The starting design was a 118-residue nanobody (VHH), modelled with its three CDR loops and part of its framework against a surface of helix, strand and loop on the UPF0102 protein F4Y95_00310 from a Chloroflexota bacterium.

Target sequence: MPPLPDRKPDSKQALGTAGEDLAATYLQSRGYRIVERNYRRRWGEADIIAVDADGTQVIVEVRSRSDRRYAVEAAQSVGPRKQRQLRRLAHGWLAEQESEIDIRVDVMIIAPDHSGRLAVVAHIQDAIEDEPIDD

Starting nanobody sequence: ELQLVESGGGLVQAGGSLTVSCAASGRISRLKILGWSRQAPGKERELVAVIIPNNPPLYADTVKGRFTISRDNAKNTLYLQMNSLKPEDTAMYYCAAIKFGLDPAEYWGQGTQVTVSG

Computed backbone of the complex, before any changes:
Amino acid sequence: MPPLPDRKPDSKQALGTAGEDLAATYLQSRGYRIVERNYRRRWGEADIIAVDADGTQVIVEVRSRSDRRYAVEAAQSVGPRKQRQLRRLAHGWLAEQESEIDIRVDVMIIAPDHSGRLAVVAHIQDAIEDEPIDD
Amino acid sequence: ELQLVESGGGLVQAGGSLTVSCAASGRISRLKILGWSRQAPGKERELVAVIIPNNPPLYADTVKGRFTISRDNAKNTLYLQMNSLKPEDTAMYYCAAIKFGLDPAEYWGQGTQVTVSG
């Protein structure tokens, strides 16, 4: 039995929920601890808030598609406007914390694999921060 | 700002192979999403392949198994190797990049034409 609905989710809500469940399970299998799901405030919403194996808090935006053909399109959805939106969310979350902590924002793309079961197609880590790179 | 210039397009027979290149004017190693899109006459532009760091490349189903996207960070160049070409692959091919960070941006090249005959 797949851990998520098979083939064809009944609605956008069901697909989103199934995708978020899969994302959470995937993160836990990678050593993350889930802190909160469906976090909502006036300044933004986060699908998953987790802590990675190193202790970094991670806000996870989950992008689900019902057809693998649209998974490539979902990668495009992480453009400049979306990045600014996620940055604002991260700053709001930090403002609610009592201590200074490391934080990052990740994007996960969920879509059916070739058998029709939902799978993590991509995990884009650190989606709102420039990383220093040796020249 | 960052400039992307495609090259390597041309005319090729069905079943043939072609590699197109995208030269960047700056470092591509800081770009989190690098990809190729194409637009055939009368059609909307479609994304055909992307590289996302630490993830397998993603391909549109219409090209999977035939096209390979890769990059050379030292040369600041993105590649699309196209094998088993079909007439429906005829299109203008565009390189695209998304810059992440404090000053996010999206960059596109001007395109290179690939025409598959036969």
């Amino acid at each position: 039995m797949p851990p998520l609905p098979d083939r064809k989710p009944d609605s956008k809500q069901a697909l989103g929920t199934a995708g978020e469940d899969l994302a959470a399970t995937y993160l836990q299998s990678r050593g993350y601890r889930i802190v909160e799901r469906n976090y909502r405030r006036r300044w933004g919403e986060a699908d998953i808030i987790a802590v990675d194996a190193d202790g970094t808090q991670v806000i996870v935006e989950v992008r689900s598609r019902s057809d693998r053909r649209y998974a490539v399109e979902a990668a495009q959805s992480v453009g400049p406007r979306k990045q600014r939106q996620l940055r604002r969310l991260a700053h709001g979350w930090l403002a609610e914390q009592e201590s200074e902590i490391d934080i990052r924002v990740d994007v996960m793309i969920i879509a059916p694999d070739h058998s029709g079961r939902l799978a993590v197609v991509a995990h884009i880590q650190d989606a709102i921060e420039d990383e220093p790179i040796d020249d | 700002e960052l400039q992307l210039v495609e090259s390597g397009g041309g005319l090729v027979q069905a079943g043939g192979s072609l590699t197109v290149s995208c030269a960047a004017s700056g470092r591509i190693s800081r770009l989190k999403i690098l990809g190729w899109s194409r637009q055939a006459p009368g059609k909307e532009r479609e994304l055909v392949a992307v590289i996302i760091p630490n993830n397998p490349p993603l391909y549109a189903d219409t090209v999977k198994g035939r096209f390979t996207i890769s990059r050379d960070n030292a040369k600041n160049t993105l590649y699309l190797q196209m094998n088993s070409l079909k007439p429906e692959d005829t299109a203008m091919y565009y390189c695209a990049a998304i810059k992440f960070g404090l000053d996010p941006a999206e960059y596109w090249g001007q395109g290179t034409q690939v025409t598959v005959s036969g």

Residues are numbered sequentially along each chain, not by an antibody scheme. In the binder's CDR1, Arg30 and Ile33 lay against target Ile133 and Ala75, respectively, and Lys32 hydrogen-bonded to the backbone of target Gln125. In CDR2, Ile52, Asn55 and Leu58 lined the target strand from Val121 to Ile124, while CDR3 covered the region around target Pro80, Gln83 and Arg87. Each variant was made from, and compared with, the best design so far, called the working design. All structures and outcomes were computed, with each verdict resting on a predicted interface rather than an experiment.

The first variant combined V50L in CDR2 with A105T in CDR3 and was predicted to weaken binding. Binder Val50 and Ala105 had only grazed target Ala75 and Pro80, respectively, and the variant could not be placed reliably on the target. Either larger side chain may have been hard to accommodate, but their effects could not be separated. The starting design was kept.

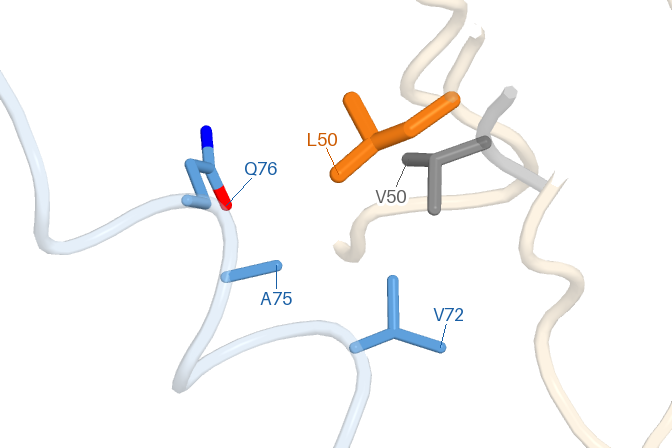
Binder mutation V50L near target Val72, Ala75 and Gln76, with the old side chain in gray, the new one in orange and target residues in blue. Here and below, any dashes link polar atoms that lie close in one sampled model; a bond that most other predictions lack is treated as absent in the text.

G101L, in CDR3, was predicted to be deleterious. The backbone of binder Gly101 had hydrogen-bonded to target Gln83 and Arg87, and with leucine there the binding mode became uncertain. Glycine permits close approach and unusual backbone angles, so a bulky replacement may have kept the loop from presenting its backbone to these polar side chains.

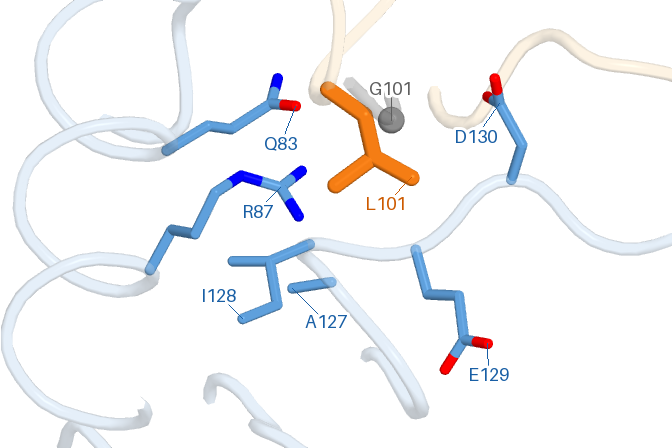
G101L laid onto the earlier pose, with target Gln83, Arg87 and Ala127 to Asp130.

At the neighboring position, F100Q was predicted to weaken binding. The ring of binder Phe100 had rested against target Val78, Gln83 and Ala127, whereas the glutamine variant had no dependable placement. A polar amide was probably a poor partner for this partly nonpolar patch, since burying it costs hydrogen bonds to water.

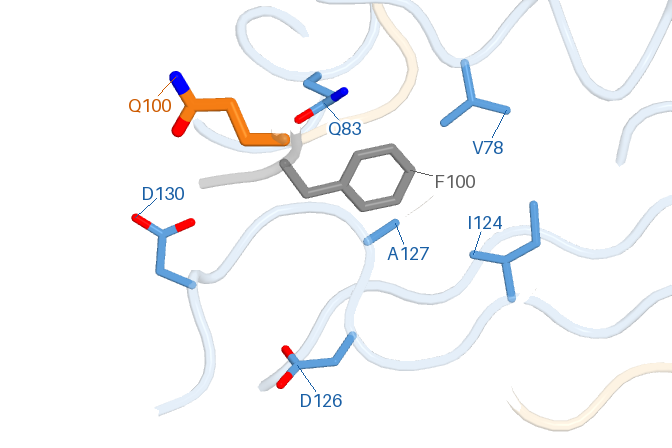
F100Q superimposed on the earlier pose, among target residues including Val78, Gln83, Ile124 and Ala127.

The CDR2 mutation L58I was predicted to be neutral. Isoleucine packed against target Val121 as leucine had, suggesting that either branching pattern suited this hydrophobic contact. Elsewhere, binder Lys32 gained a salt bridge with target Glu129, and binder Glu106 lost its contact with target Pro80. The working design retained leucine.

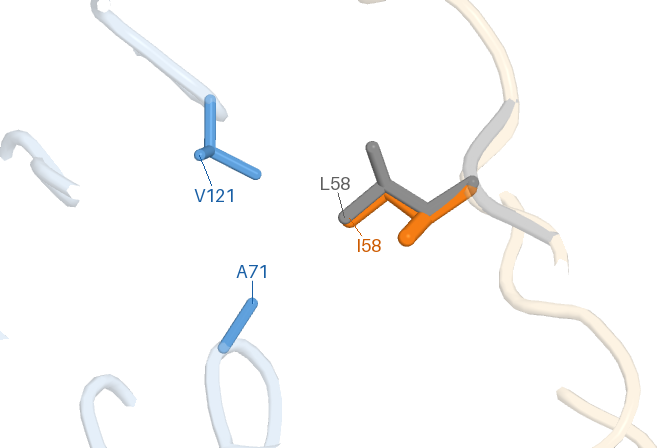
L58I beside target Ala71 and Val121, with the old binder laid onto the new pose.

Reversing a CDR1 charge with K32D was predicted to be deleterious. Binder Lys32 had donated a hydrogen bond to the backbone of target Gln125, and no well-defined complex emerged after the mutation. Aspartate is shorter and cannot donate that bond. It may also have been repelled by the nearby target residues Asp126, Glu129 and Glu131.

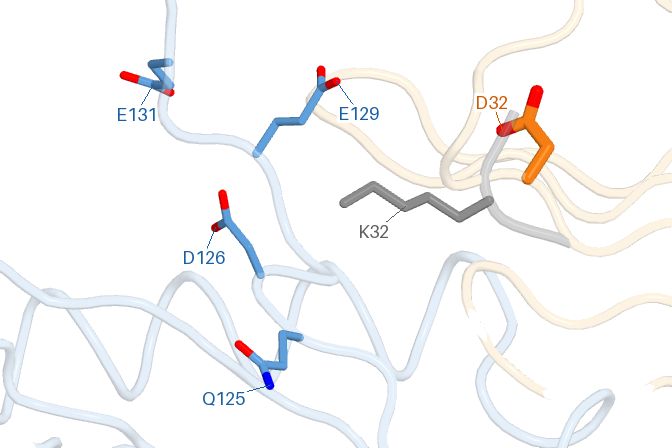
K32D with target Gln125, Asp126, Glu129 and Glu131.

Weaker binding was predicted for L58G. The mutation removed the binder side chain that had met target Val121 and left the nanobody's position unresolved. Lost hydrophobic packing was a likely cause, perhaps compounded by the flexibility that glycine gives a backbone.

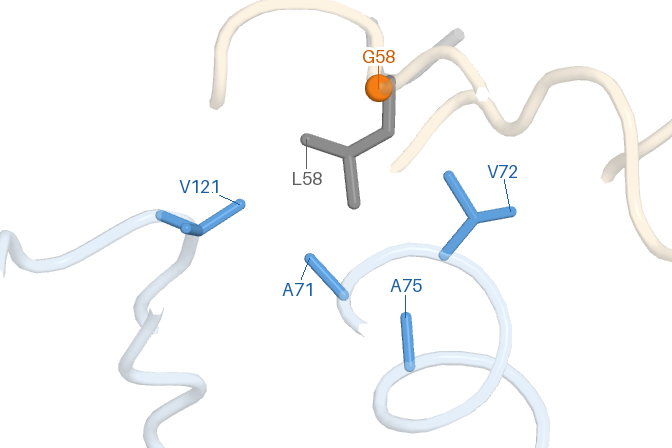
L58G with target Ala71, Val72, Ala75 and Val121.

A variant pairing L31I in CDR1 with P53T in CDR2 was predicted to strengthen binding and became the working design. Binder Leu31 had made no consistent contact, but Ile31 packed against target Ile133. Position 53 had no stable target partner as either proline or threonine. Binder Lys32 and Ile52 gained packing with target Asp126 and Ala75, respectively, and the backbone of binder Leu102 hydrogen-bonded to target Asp130, while binder Asp61 left target Arg69. The new nonpolar contact may have helped, as may freeing CDR2 from a proline, but neither mutation was tested alone.

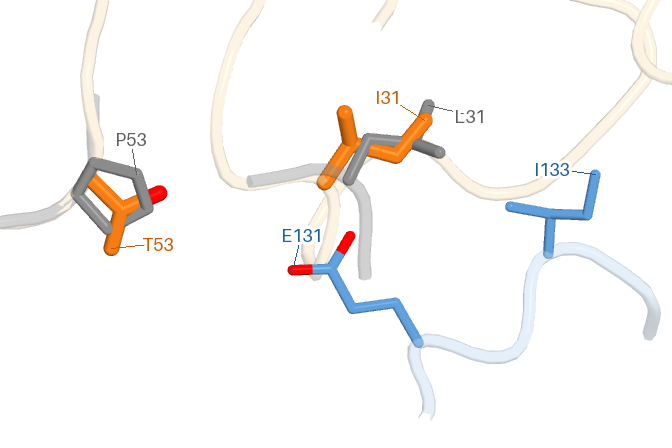
L31I and P53T, shown with target Glu131 and Ile133.

L58N was predicted to be strongly deleterious. In the working design, binder Leu58 touched both Val72 and Val121 of the target, but the asparagine variant found no convincing orientation. Asparagine resembles leucine in shape, so the result pointed to polarity as the problem: valine side chains offer an amide no hydrogen-bonding partner.

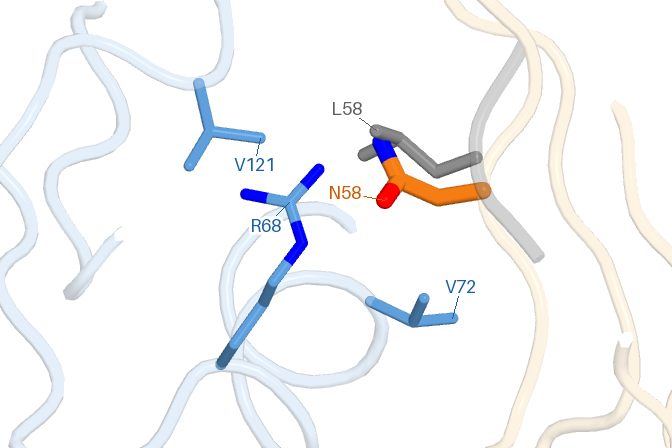
L58N with target Arg68, Val72 and Val121.

Together, L58V and A105M were predicted to weaken binding. Binder Leu58 had engaged the same two target valines and binder Ala105 had brushed target Pro80, but the variant's pose was too uncertain to assign contacts. Valine may have been too short to replace leucine, although the methionine could equally have been responsible.

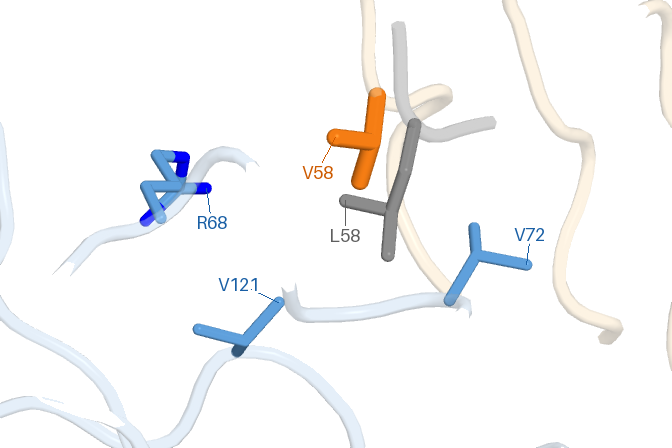
L58V with target Arg68, Val72 and Val121.

For N55W in CDR2 combined with I98L in CDR3, the prediction was much weaker binding. Binder Asn55 had packed against target Ala122 and hydrogen-bonded to the backbone of target His123, while binder Ile98 had contacted target Gln76. The variant gave no trustworthy complex. A large indole may not have fitted so close to the target strand, but a contribution from I98L could not be excluded.

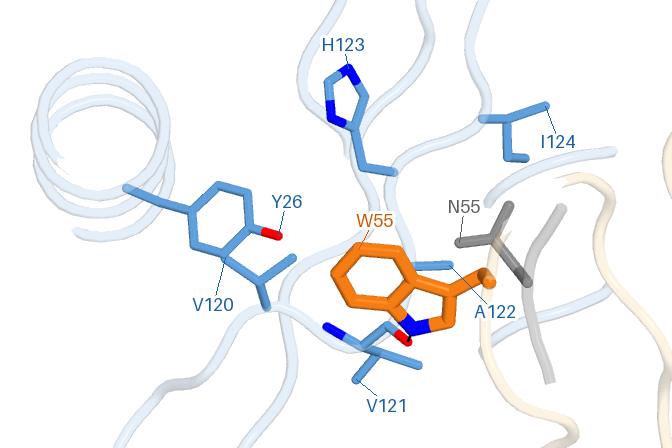
N55W with target Tyr26 and Val120 to Ile124.

Shortening a CDR3 side chain with L102V was predicted to be deleterious. Binder Leu102 had packed against target Asp130 and bonded to it through its own backbone, whereas Val102 only skimmed target Pro80 in a shifted pose. Binder Lys32 exchanged target Asp126 for Ile124, and binder Ile52 reached target Ala122, but binder Leu2 and Ile31 both lost target Ile133. Valine branches next to the backbone and may have reshaped the loop. Leu102 was kept.

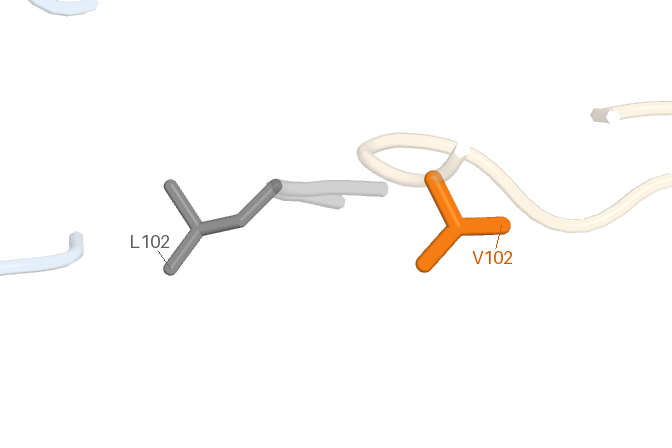
L102V with the old binder laid onto the new pose and no target residue near enough to draw.

A105K, also in CDR3, was predicted to strengthen binding greatly and was carried forward. Binder Ala105 had made marginal contact with target Pro80, and Lys105 had no persistent contact at all. The pose shifted, however: binder Arg30 formed a salt bridge with target Glu131, and binder Ile52 and Phe100 gained packing against target Ala122 and Ala75, respectively. Binder Lys32 gave up its packing with target Asp126 and its salt bridge with Glu131, and binder Leu47 left target Val72. Added positive charge may have suited the acidic target loop, but the lysine's own contacts did not explain the large gain.

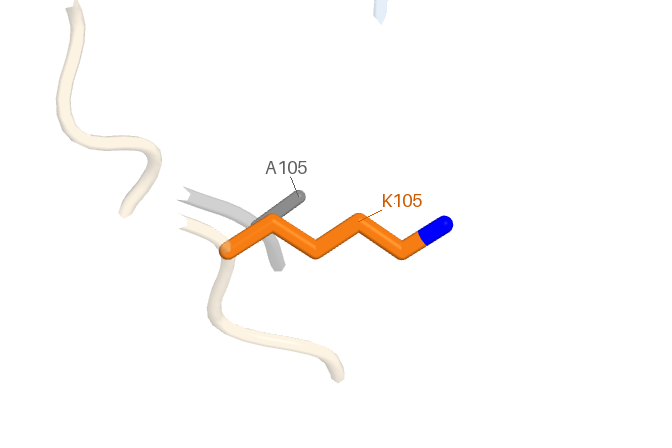
A105K with the old binder superimposed on the new pose and no target residue within drawing range.

The double CDR2 mutation V50I and N55R was predicted to weaken binding sharply. Binder Val50 now lay against target Val72, and binder Asn55 still met target Ala122 and the His123 backbone. The variant could not be positioned with confidence. Like tryptophan, arginine may have been too large at position 55, although the extra methyl group at position 50 could also have caused crowding.

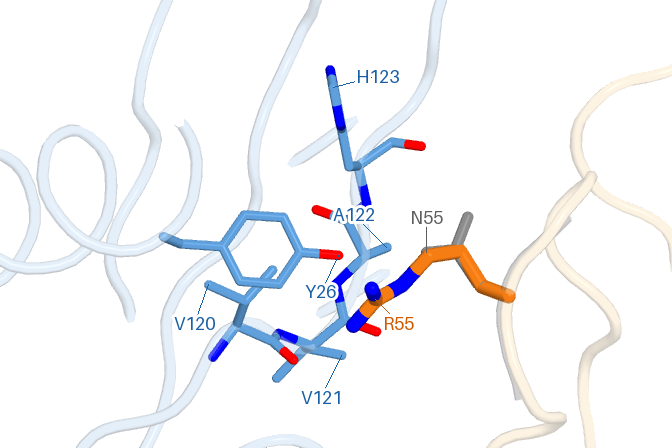
N55R laid onto the earlier pose, with target Tyr26 and Val120 to His123.

F100L was predicted to be beneficial and entered the working design. Binder Phe100 had by then settled against target Ala75 and Ile124. Leu100 kept both contacts and added target Gln76, while binder Leu102 gained packing against target Gln83. Taken with the earlier glutamine variant, this suggested that the site favored a hydrophobic side chain but did not require a ring, and that the smaller leucine fitted this pose better.

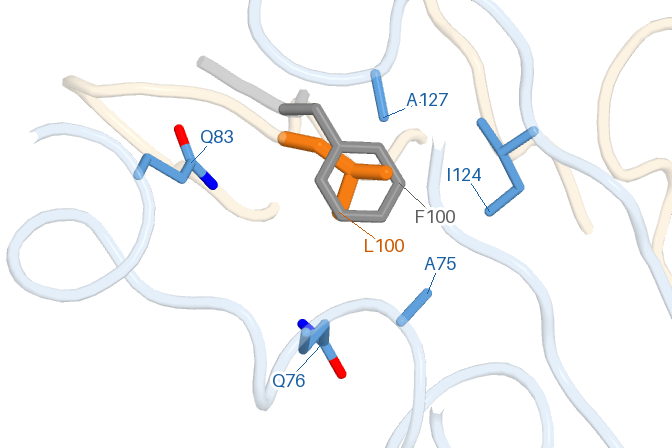
F100L with target Ala75, Gln76, Gln83, Ile124 and Ala127.

I98V left predicted binding essentially unchanged. Binder Val98 contacted target Gln76 just as isoleucine had, so the missing methyl group appeared dispensable. A hydrogen bond between binder Lys64 and target His114 disappeared without evident cost. The mutation was not adopted.

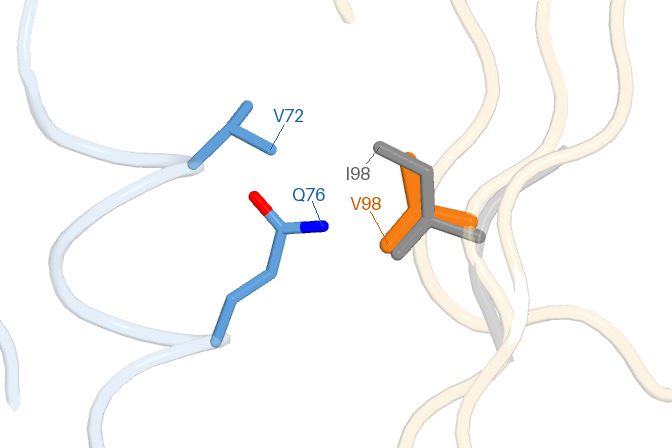
I98V with target Val72 and Gln76.

The single mutation N55S was predicted to be neutral. Binder Ser55 stayed against target Ala122 but lacked asparagine's hydrogen bond to the backbone of target His123. Alongside the tryptophan and arginine variants, this suggested that compact size mattered more here than that bond. Asn55 remained in the working design.

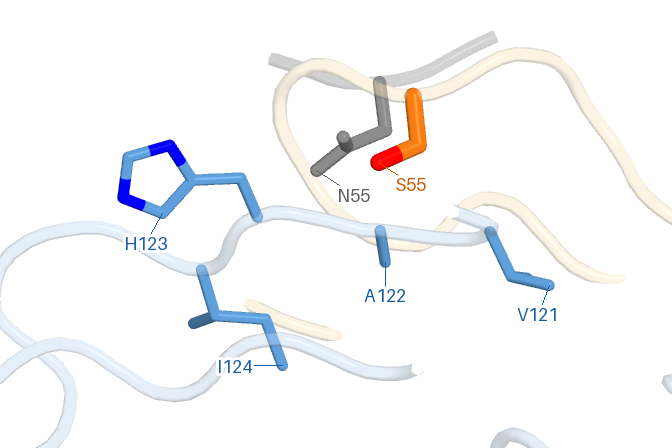
N55S with target Val121, Ala122, His123 and Ile124.

In CDR1, I31Y was predicted to have little effect on binding and was not retained. Binder Ile31 had packed against target Ile133, whereas Tyr31 had no lasting partner. Binder Asp61 gained a salt bridge with target Arg68, while the backbones of binder Glu1 and Gly101 lost hydrogen bonds to target Asp134 and Gln83, respectively. These changes may have offset one another, or the contact at position 31 may have contributed little.

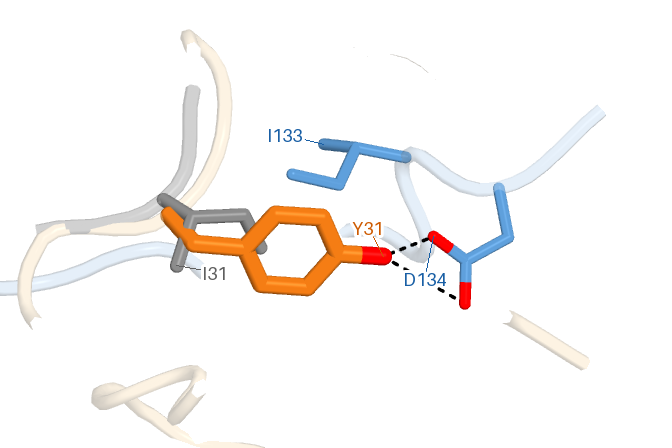
I31Y with target Ile133 and Asp134.

The best design overall carried L31I, P53T, F100L and A105K. Its interface was modelled with confidence, and it was predicted to bind much more strongly than the starting design.

Final nanobody sequence: ELQLVESGGGLVQAGGSLTVSCAASGRISRIKILGWSRQAPGKERELVAVIITNNPPLYADTVKGRFTISRDNAKNTLYLQMNSLKPEDTAMYYCAAIKLGLDPKEYWGQGTQVTVSG

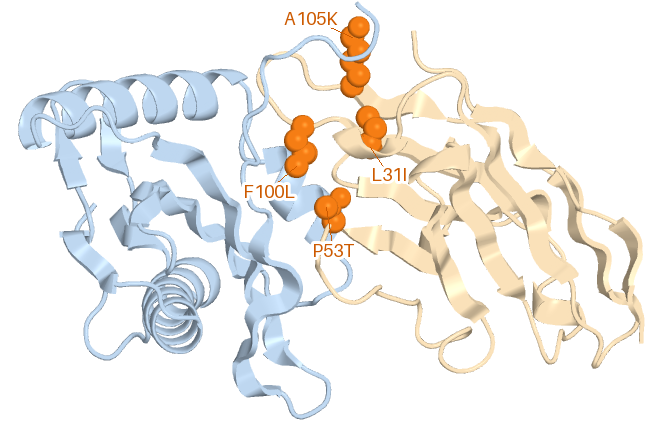
The whole final complex, with the target in pale blue, the binder in pale orange and side chains that differ from the start as orange spheres.

Overall, the predictions favored a binder that covered the target's nonpolar patch of Val72, Ala75, Val121, Ala122 and Ile124 with aliphatic side chains, supplied here by Ile33, Val50, Ile52, Leu58 and Leu100. The clearest preferences were for leucine or isoleucine at binder position 58 and for leucine over phenylalanine at 100. A compact asparagine or serine suited position 55, either isoleucine or valine served at 98, and position 31 tolerated tyrosine in place of isoleucine. Against the target helix bearing Gln83, Arg84 and Arg87, the favored binder residues were Gly101 and Leu102, whose backbones both hydrogen-bonded to Gln83.

Beside the target's acidic loop, the predictions favored positive charge, with binder Arg30 and Lys32 pairing with target Glu131 and Glu129, respectively. Lysine was also strongly preferred to alanine at binder position 105, apparently for indirect reasons. The binder changes to avoid, on this computed evidence, were polar amides at 58 or 100, glycine at 58, an acidic residue at 32, bulk at 101 and valine at 102. Large side chains at 55 also appeared unfavorable, although they were seen only alongside a second mutation.